The binder covers a surface made of one helix, a loop and the neighbouring strands of its target, the UPF0102 protein TheveDRAFT_0412 from Thermanaerovibrio. All structures and binding effects here are computed, and none has been measured.

Target sequence: MAGSGSSRGAMGERMGAEYLSQMGWRVLERNVRYPFGEIDIVAQDGSELVFVEVRLRRSNPFQEAADTVGPRKIRRLEMAARAFAESRGFRGSYRIDLLAIDEGPSGFRFELYRDITGG

Starting sequence of the 92-residue minibinder: MKEERKKLKKEFSKKAREWLKKNYKKKAKVKIIEAELGEPFSYIPSLYVKIKAEGKEPLEQNFLFDDDGNLLGPMSPDAKNYDEVEELFDDN

Modelled complex:
């Protein structure tokens, strides 16, 4: 099942997975769901486990993509990431990133915001 | 099949050329100089291209398609490539 339940949300996740793969990351899982939160993409950047929130939106010069992820969403991502790591017995370092995909007239602009949880 | 992928590459390349013609400056004389289909098991159908415009080094674009073969738009490998491609857009 697609993560957000919309065709646009599912498309964004596929585009994001393709982008991360082209950067050399290994995509491990997609659309991991818990009652308390969801993870769009679970990937590895080298030896580090990375949980990626994907946001596909129209380009907006008045708002940064990071501003669209509020404290409640960050807390849910943190809970889901911890649950995933615990359920797999993962003991290494991990982080949570935001992959912003801005749709503009000249195509898709991808920007990765690293470590958005602040710890 | 090799023949089916050859036909798909032609179809995607035609759509990519039409997109470039519609959206980029005519005077930049943009053309595709290399094209390869994405891997069959990639996350989204795609056509990797290099484009050449007057006065620029070749630029990379990965044209993305939905499962029905409709072109969604190009993706650049990084922000610098995106910014250079953007310079070719919006002139008339």

Every change is made in the binder, and each variant is compared with the parent, the best design up to that point.

## Arginine at 64

The change is arginine in place of Leu64, and the predicted hold on the target is far looser. Leu64 sits on the binder's third strand against target Met15, whereas the variant has no reliable bound arrangement. Burying a charge against methionine is probably costly.

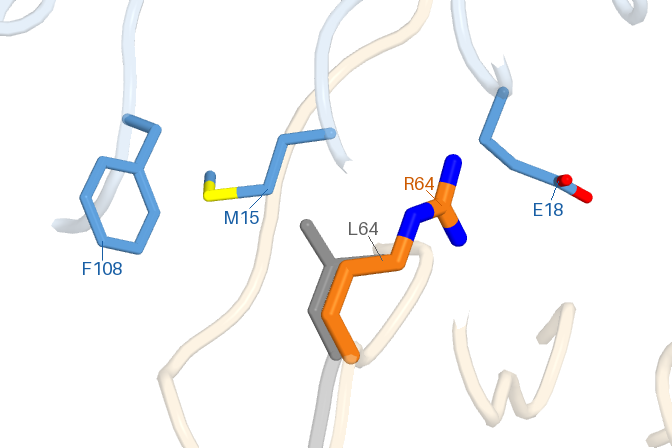
Arginine in place of Leu64 near target Met15, Glu18 and Phe108, with the old side chain gray, the new one orange and target residues blue. Each close-up shows one of several predicted models, with close polar atoms joined by dashes; the description keeps to bonds found in a majority of the models.

## Alanine at 74, lysine at 79

According to the model, alanine in place of Pro74 with lysine in place of Ala79 greatly decreases binding. Pro74, on the fourth strand, rests on target Gly107 and forms a backbone hydrogen bond with target Phe108, while Ala79, in the second helix, has no lasting contact. The variant cannot be placed with confidence. Losing proline's rigidity is a plausible cause, though the lysine may contribute.

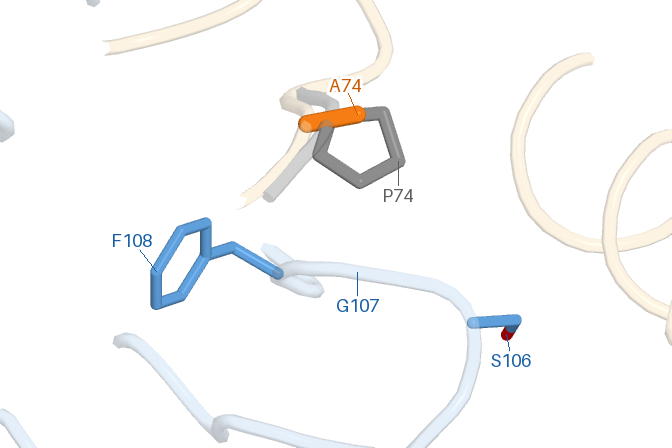
Alanine in place of Pro74 near target Ser106, Gly107 and Phe108.

## Glutamine at 43

With glutamine in place of Tyr43, the binder is predicted to underperform the parent. This loop tyrosine lies against target Ala17, Glu18, Ser21, Val27 and Arg30. Glutamine keeps the backbone hydrogen bonds to target Arg14 and Glu18 and adds a hydrogen bond to Arg30, but packs only against Ala17 and Glu18. The new bond apparently cannot replace the ring's broad coverage.

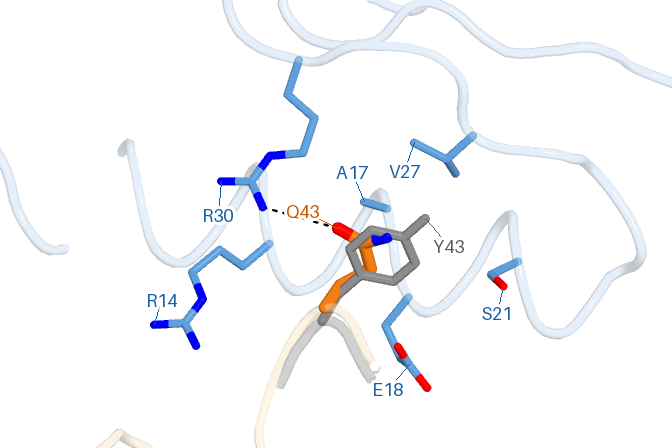
Glutamine in place of Tyr43 among target Arg14, Ala17, Glu18, Ser21, Val27 and Arg30.

## Tryptophan at 64

The variant with tryptophan in place of Leu64 is a worse predicted binder than the parent. The ring keeps target Met15 and also reaches target Glu18 and Phe110, so contacts alone do not explain the loss. The site may suit a compact hydrophobic side chain better than a bulky one.

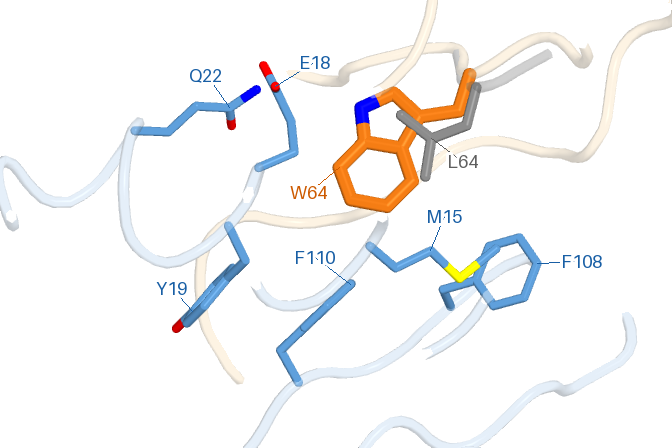
Tryptophan in place of Leu64 near target Met15, Glu18 and Phe110.

## Arginine at 48, leucine at 89

The changes are arginine in place of Tyr48 and leucine in place of Phe89, and the computed hold is neither tighter nor looser. On the second strand, Tyr48's hydrogen bonds to target Glu18 and Gln22 disappear. Loop residue 89 keeps target Ser106 but loses Pro105. These contacts seem dispensable, unless the changes offset each other.

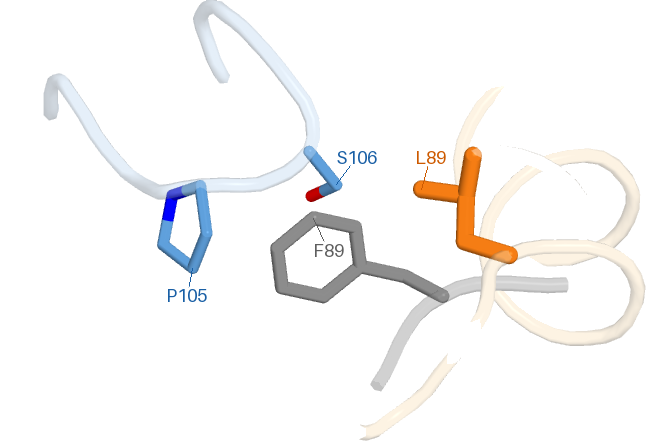
Leucine in place of Phe89 beside target Pro105 and Ser106.

## Leucine at 48, phenylalanine at 72

In the model, leucine in place of Tyr48 with phenylalanine in place of Leu72 decreases binding. Position 48 again loses its hydrogen bonds. On the fourth strand, Phe72 adds target Met15 to the leucine's partners, target Met11 and Phe108. Since losing the tyrosine was tolerated in the preceding variant, crowding by the ring is a candidate, but neither change is tested alone.

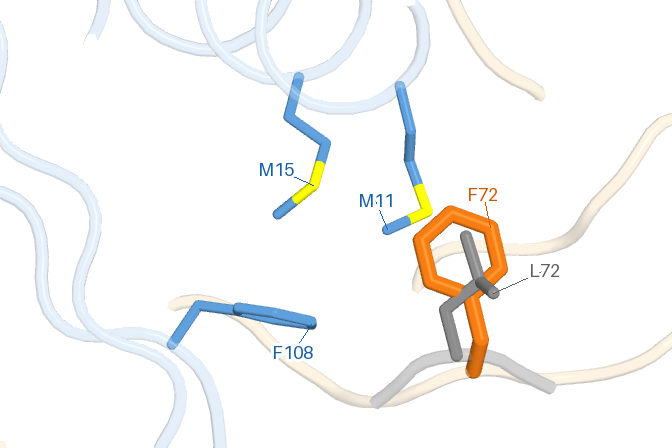
Phenylalanine in place of Leu72 near target Met11, Met15 and Phe108.

## Glutamate at 67, isoleucine at 79

With glutamate in place of Asp67 and isoleucine in place of Ala79, the binder is expected to fall short of the parent. Loop residue Asp67 forms a salt bridge with target Arg14, which the longer glutamate only grazes. Binder Tyr43 also loses its backbone bond to that arginine. Position 79 still makes no stable contact, so the disturbance around Arg14 is the likelier cause.

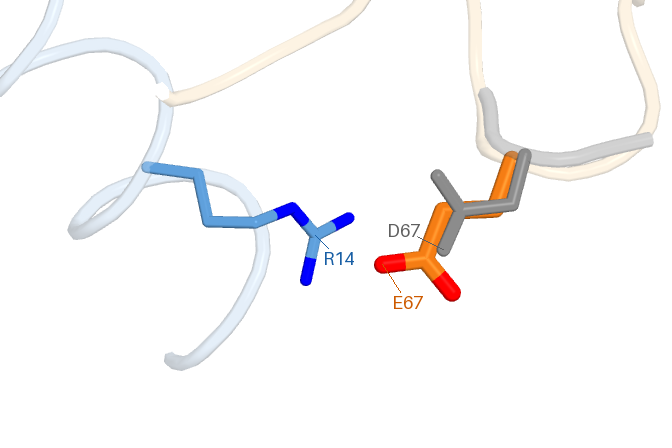
Glutamate in place of Asp67 beside target Arg14.

## Lysine at 72, asparagine at 76

Lysine in place of Leu72 with asparagine in place of Ser76 gives a worse predicted binder than the parent. Lysine keeps target Phe108 but loses Met11, while loop residue 76 only brushes the target in either form. A charge probably suits this hydrophobic patch poorly, although the asparagine may share the blame.

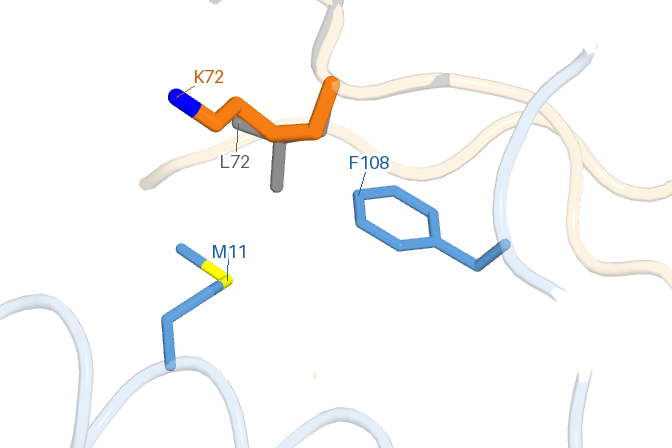
Lysine in place of Leu72 near target Met11 and Phe108.

## Leucine at 89

The change is leucine in place of Phe89, now alone, and the modelled hold is about the same. Contact with target Ser106 again survives while Pro105 is lost. The ring therefore seems unnecessary, and the earlier arginine at binder position 48 also looks roughly neutral.

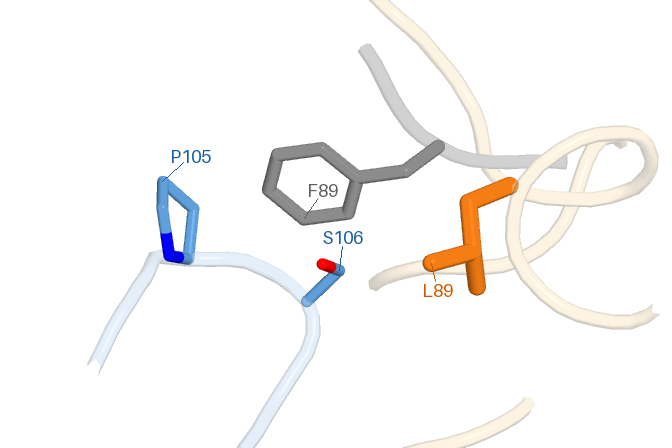
Leucine in place of Phe89 next to target Pro105 and Ser106.

## Lysine at 72, glutamine at 74

According to the prediction, lysine in place of Leu72 with glutamine in place of Pro74 sharply decreases binding. Both original residues engage target Phe108, and without them the model finds no dependable complex. The earlier Lys72 variant did form one, and both variants lacking Pro74 do not, which points to the proline without isolating it.

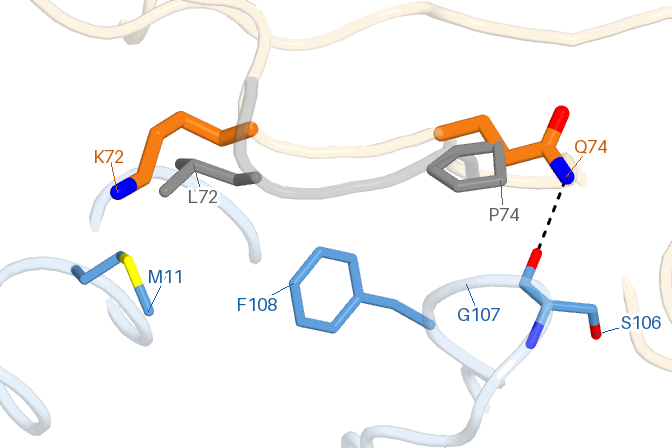
Glutamine in place of Pro74 and lysine in place of Leu72 near target Met11, Ser106, Gly107 and Phe108.

## Isoleucine at 46

With isoleucine in place of Ser46, the binder is predicted to outperform the parent. Serine, on the second strand, scarcely reaches target Glu18, whereas isoleucine packs against it. The branched side chain suits a strand and probably covers the nonpolar stem of the glutamate. This variant becomes the parent.

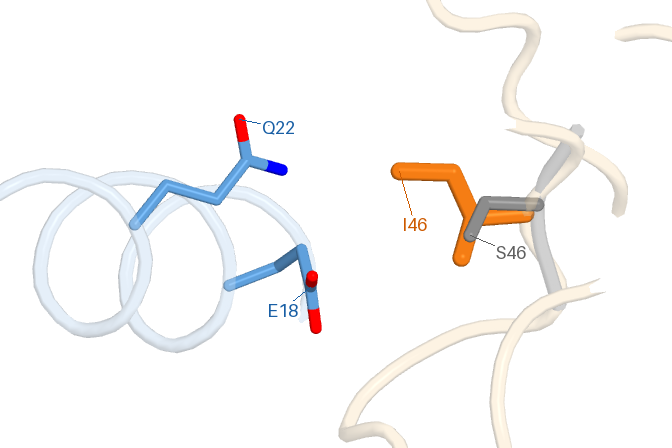
Isoleucine in place of Ser46 near target Glu18 and Gln22.

## Arginine at 75

The variant with arginine in place of Met75 is a worse binder than the parent in the model. Both side chains reach from the fourth strand to target Tyr19 and Phe110, and the variant even gains hydrogen bonds elsewhere. The contacts give no explanation, but this aromatic patch may prefer an uncharged partner.

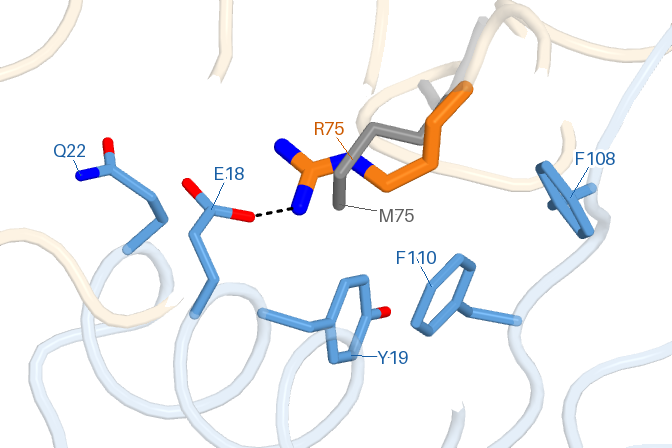
Arginine in place of Met75 near target Tyr19, Phe108 and Phe110.

## Glutamate at 42, phenylalanine at 82

The changes are glutamate in place of Ser42 and phenylalanine in place of Tyr82, and the predicted hold is tighter. Loop residue 42 trades a faint contact with target Glu18 for one with target Arg30. In the second helix, Phe82 gives up the hydrogen bond to target Ser106 but stays against target Arg109, which gains a salt bridge with binder Glu86. That bridge may account for the gain. Both changes pass into the new parent.

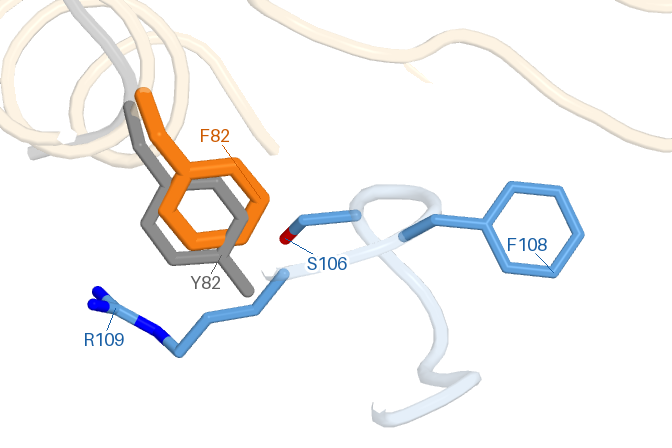
Phenylalanine in place of Tyr82 near target Ser106, Phe108 and Arg109.

## Glutamate at 27, proline at 43

According to the model, glutamate in place of Lys27 with proline in place of Tyr43 greatly decreases binding. Loop position 27 has no persistent contact either way. Proline keeps the backbone bond to target Arg14 but cannot reach target Val27. Binder Asn62 and Glu86 also lose their links to target Gln22 and Arg109, respectively. The missing ring is the more direct suspect.

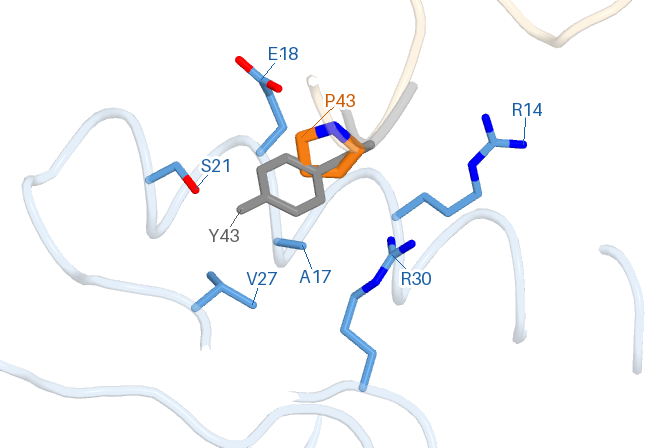
Proline in place of Tyr43 near target Arg14, Ala17, Glu18 and Val27.

## Serine at 46, tyrosine at 82

With serine in place of Ile46 and tyrosine in place of Phe82, the binder is predicted to trail the parent by a wide margin. Packing against target Glu18 fades, and although Tyr82 adds target Phe108, binder Glu86 loses its bridge to target Arg109. This is the starting design plus Glu42, so that glutamate alone seems unable to sustain the gains.

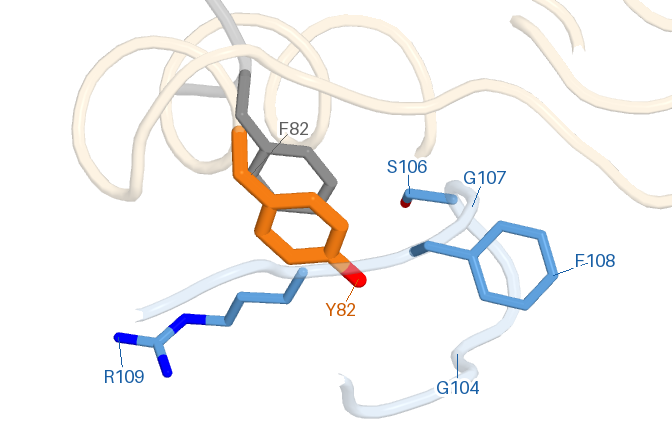
Tyrosine in place of Phe82 near target Ser106, Phe108 and Arg109.

## Glycine at 41, alanine at 43

Glycine in place of Phe41 with alanine in place of Tyr43 gives a far worse predicted binder than the parent. Loop residue 41 makes no regular contact in either form. Alanine stays against the target helix but loses target Val27. Binder Glu42 comes close to the like-charged target Glu18, and the bridge from binder Glu86 to target Arg109 disappears. Removing both rings may let the loop shift.

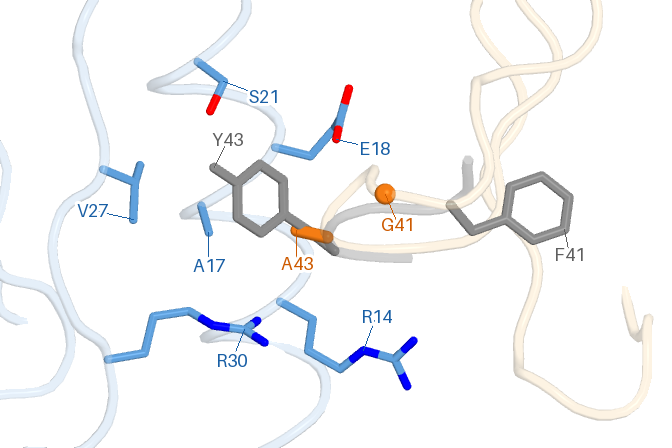
Alanine in place of Tyr43 and glycine in place of Phe41, with target Arg14, Ala17, Glu18 and Val27.

## Glutamine at 46

The change is glutamine in place of Ile46, and the computed hold is much looser. Glutamine still lies against target Glu18 and adds a hydrogen bond to it, so lost contact is not the reason. Together with the serine result, this suggests a preference for a branched, nonpolar side chain.

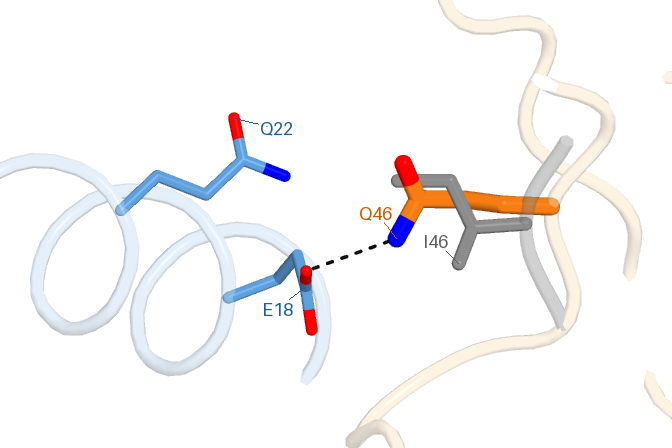
Glutamine in place of Ile46 near target Glu18 and Gln22.

## Glycine at 41, alanine at 76

In the model, glycine in place of Phe41 with alanine in place of Ser76 decreases binding. Position 41 stays clear of the target, and position 76 still only skims target Tyr19. Binder Glu86 again loses its bridge to target Arg109. The effect looks indirect, perhaps through a more flexible loop, and cannot be assigned to either change.

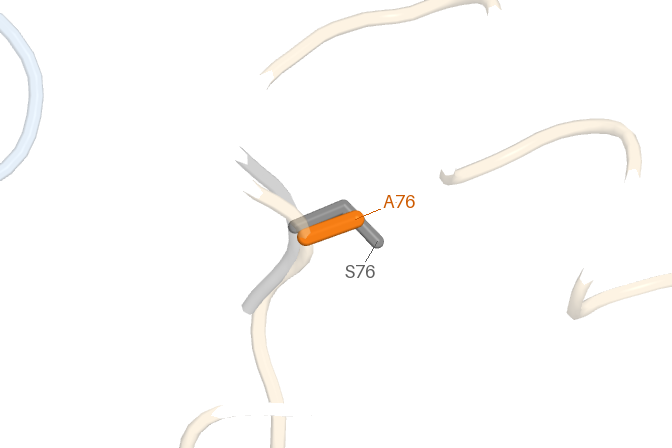
Alanine in place of Ser76, with no target residue near enough to be drawn.

## What the target favors

The best design carries Glu42, Ile46 and Phe82. It has a confidently modelled interface and is predicted to bind far better than the start.

Final sequence: MKEERKKLKKEFSKKAREWLKKNYKKKAKVKIIEAELGEPFEYIPILYVKIKAEGKEPLEQNFLFDDDGNLLGPMSPDAKNFDEVEELFDDN

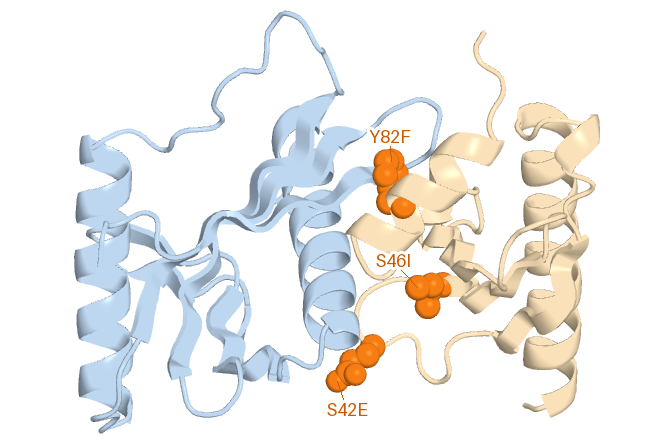
The final complex, with the target pale blue, the binder pale orange and the side chains that differ from the start as orange spheres.

The predictions favor a hydrophobic centre, with binder Leu64, Leu72 and Met75 covering target Met11, Met15, Tyr19, Phe108 and Phe110, and binder Pro74 holding its backbone bond to target Phe108. Along the target helix, they favor tyrosine's broad ring at binder position 43, a branched nonpolar residue at 46, and a short acid at 67 facing target Arg14. Binder Phe82, introduced together with Glu42, lies against target Arg109, which also forms salt bridges with binder Asp83 and Glu86.

Binder positions 48 and 89 tolerate arginine and leucine, respectively. The predictions discourage charges in the hydrophobic centre, extra bulk at 64, polar residues at 46, and replacing Tyr43 or Pro74, and they suggest caution with glycine at 41. An added hydrogen bond is no substitute here for well-fitted nonpolar packing.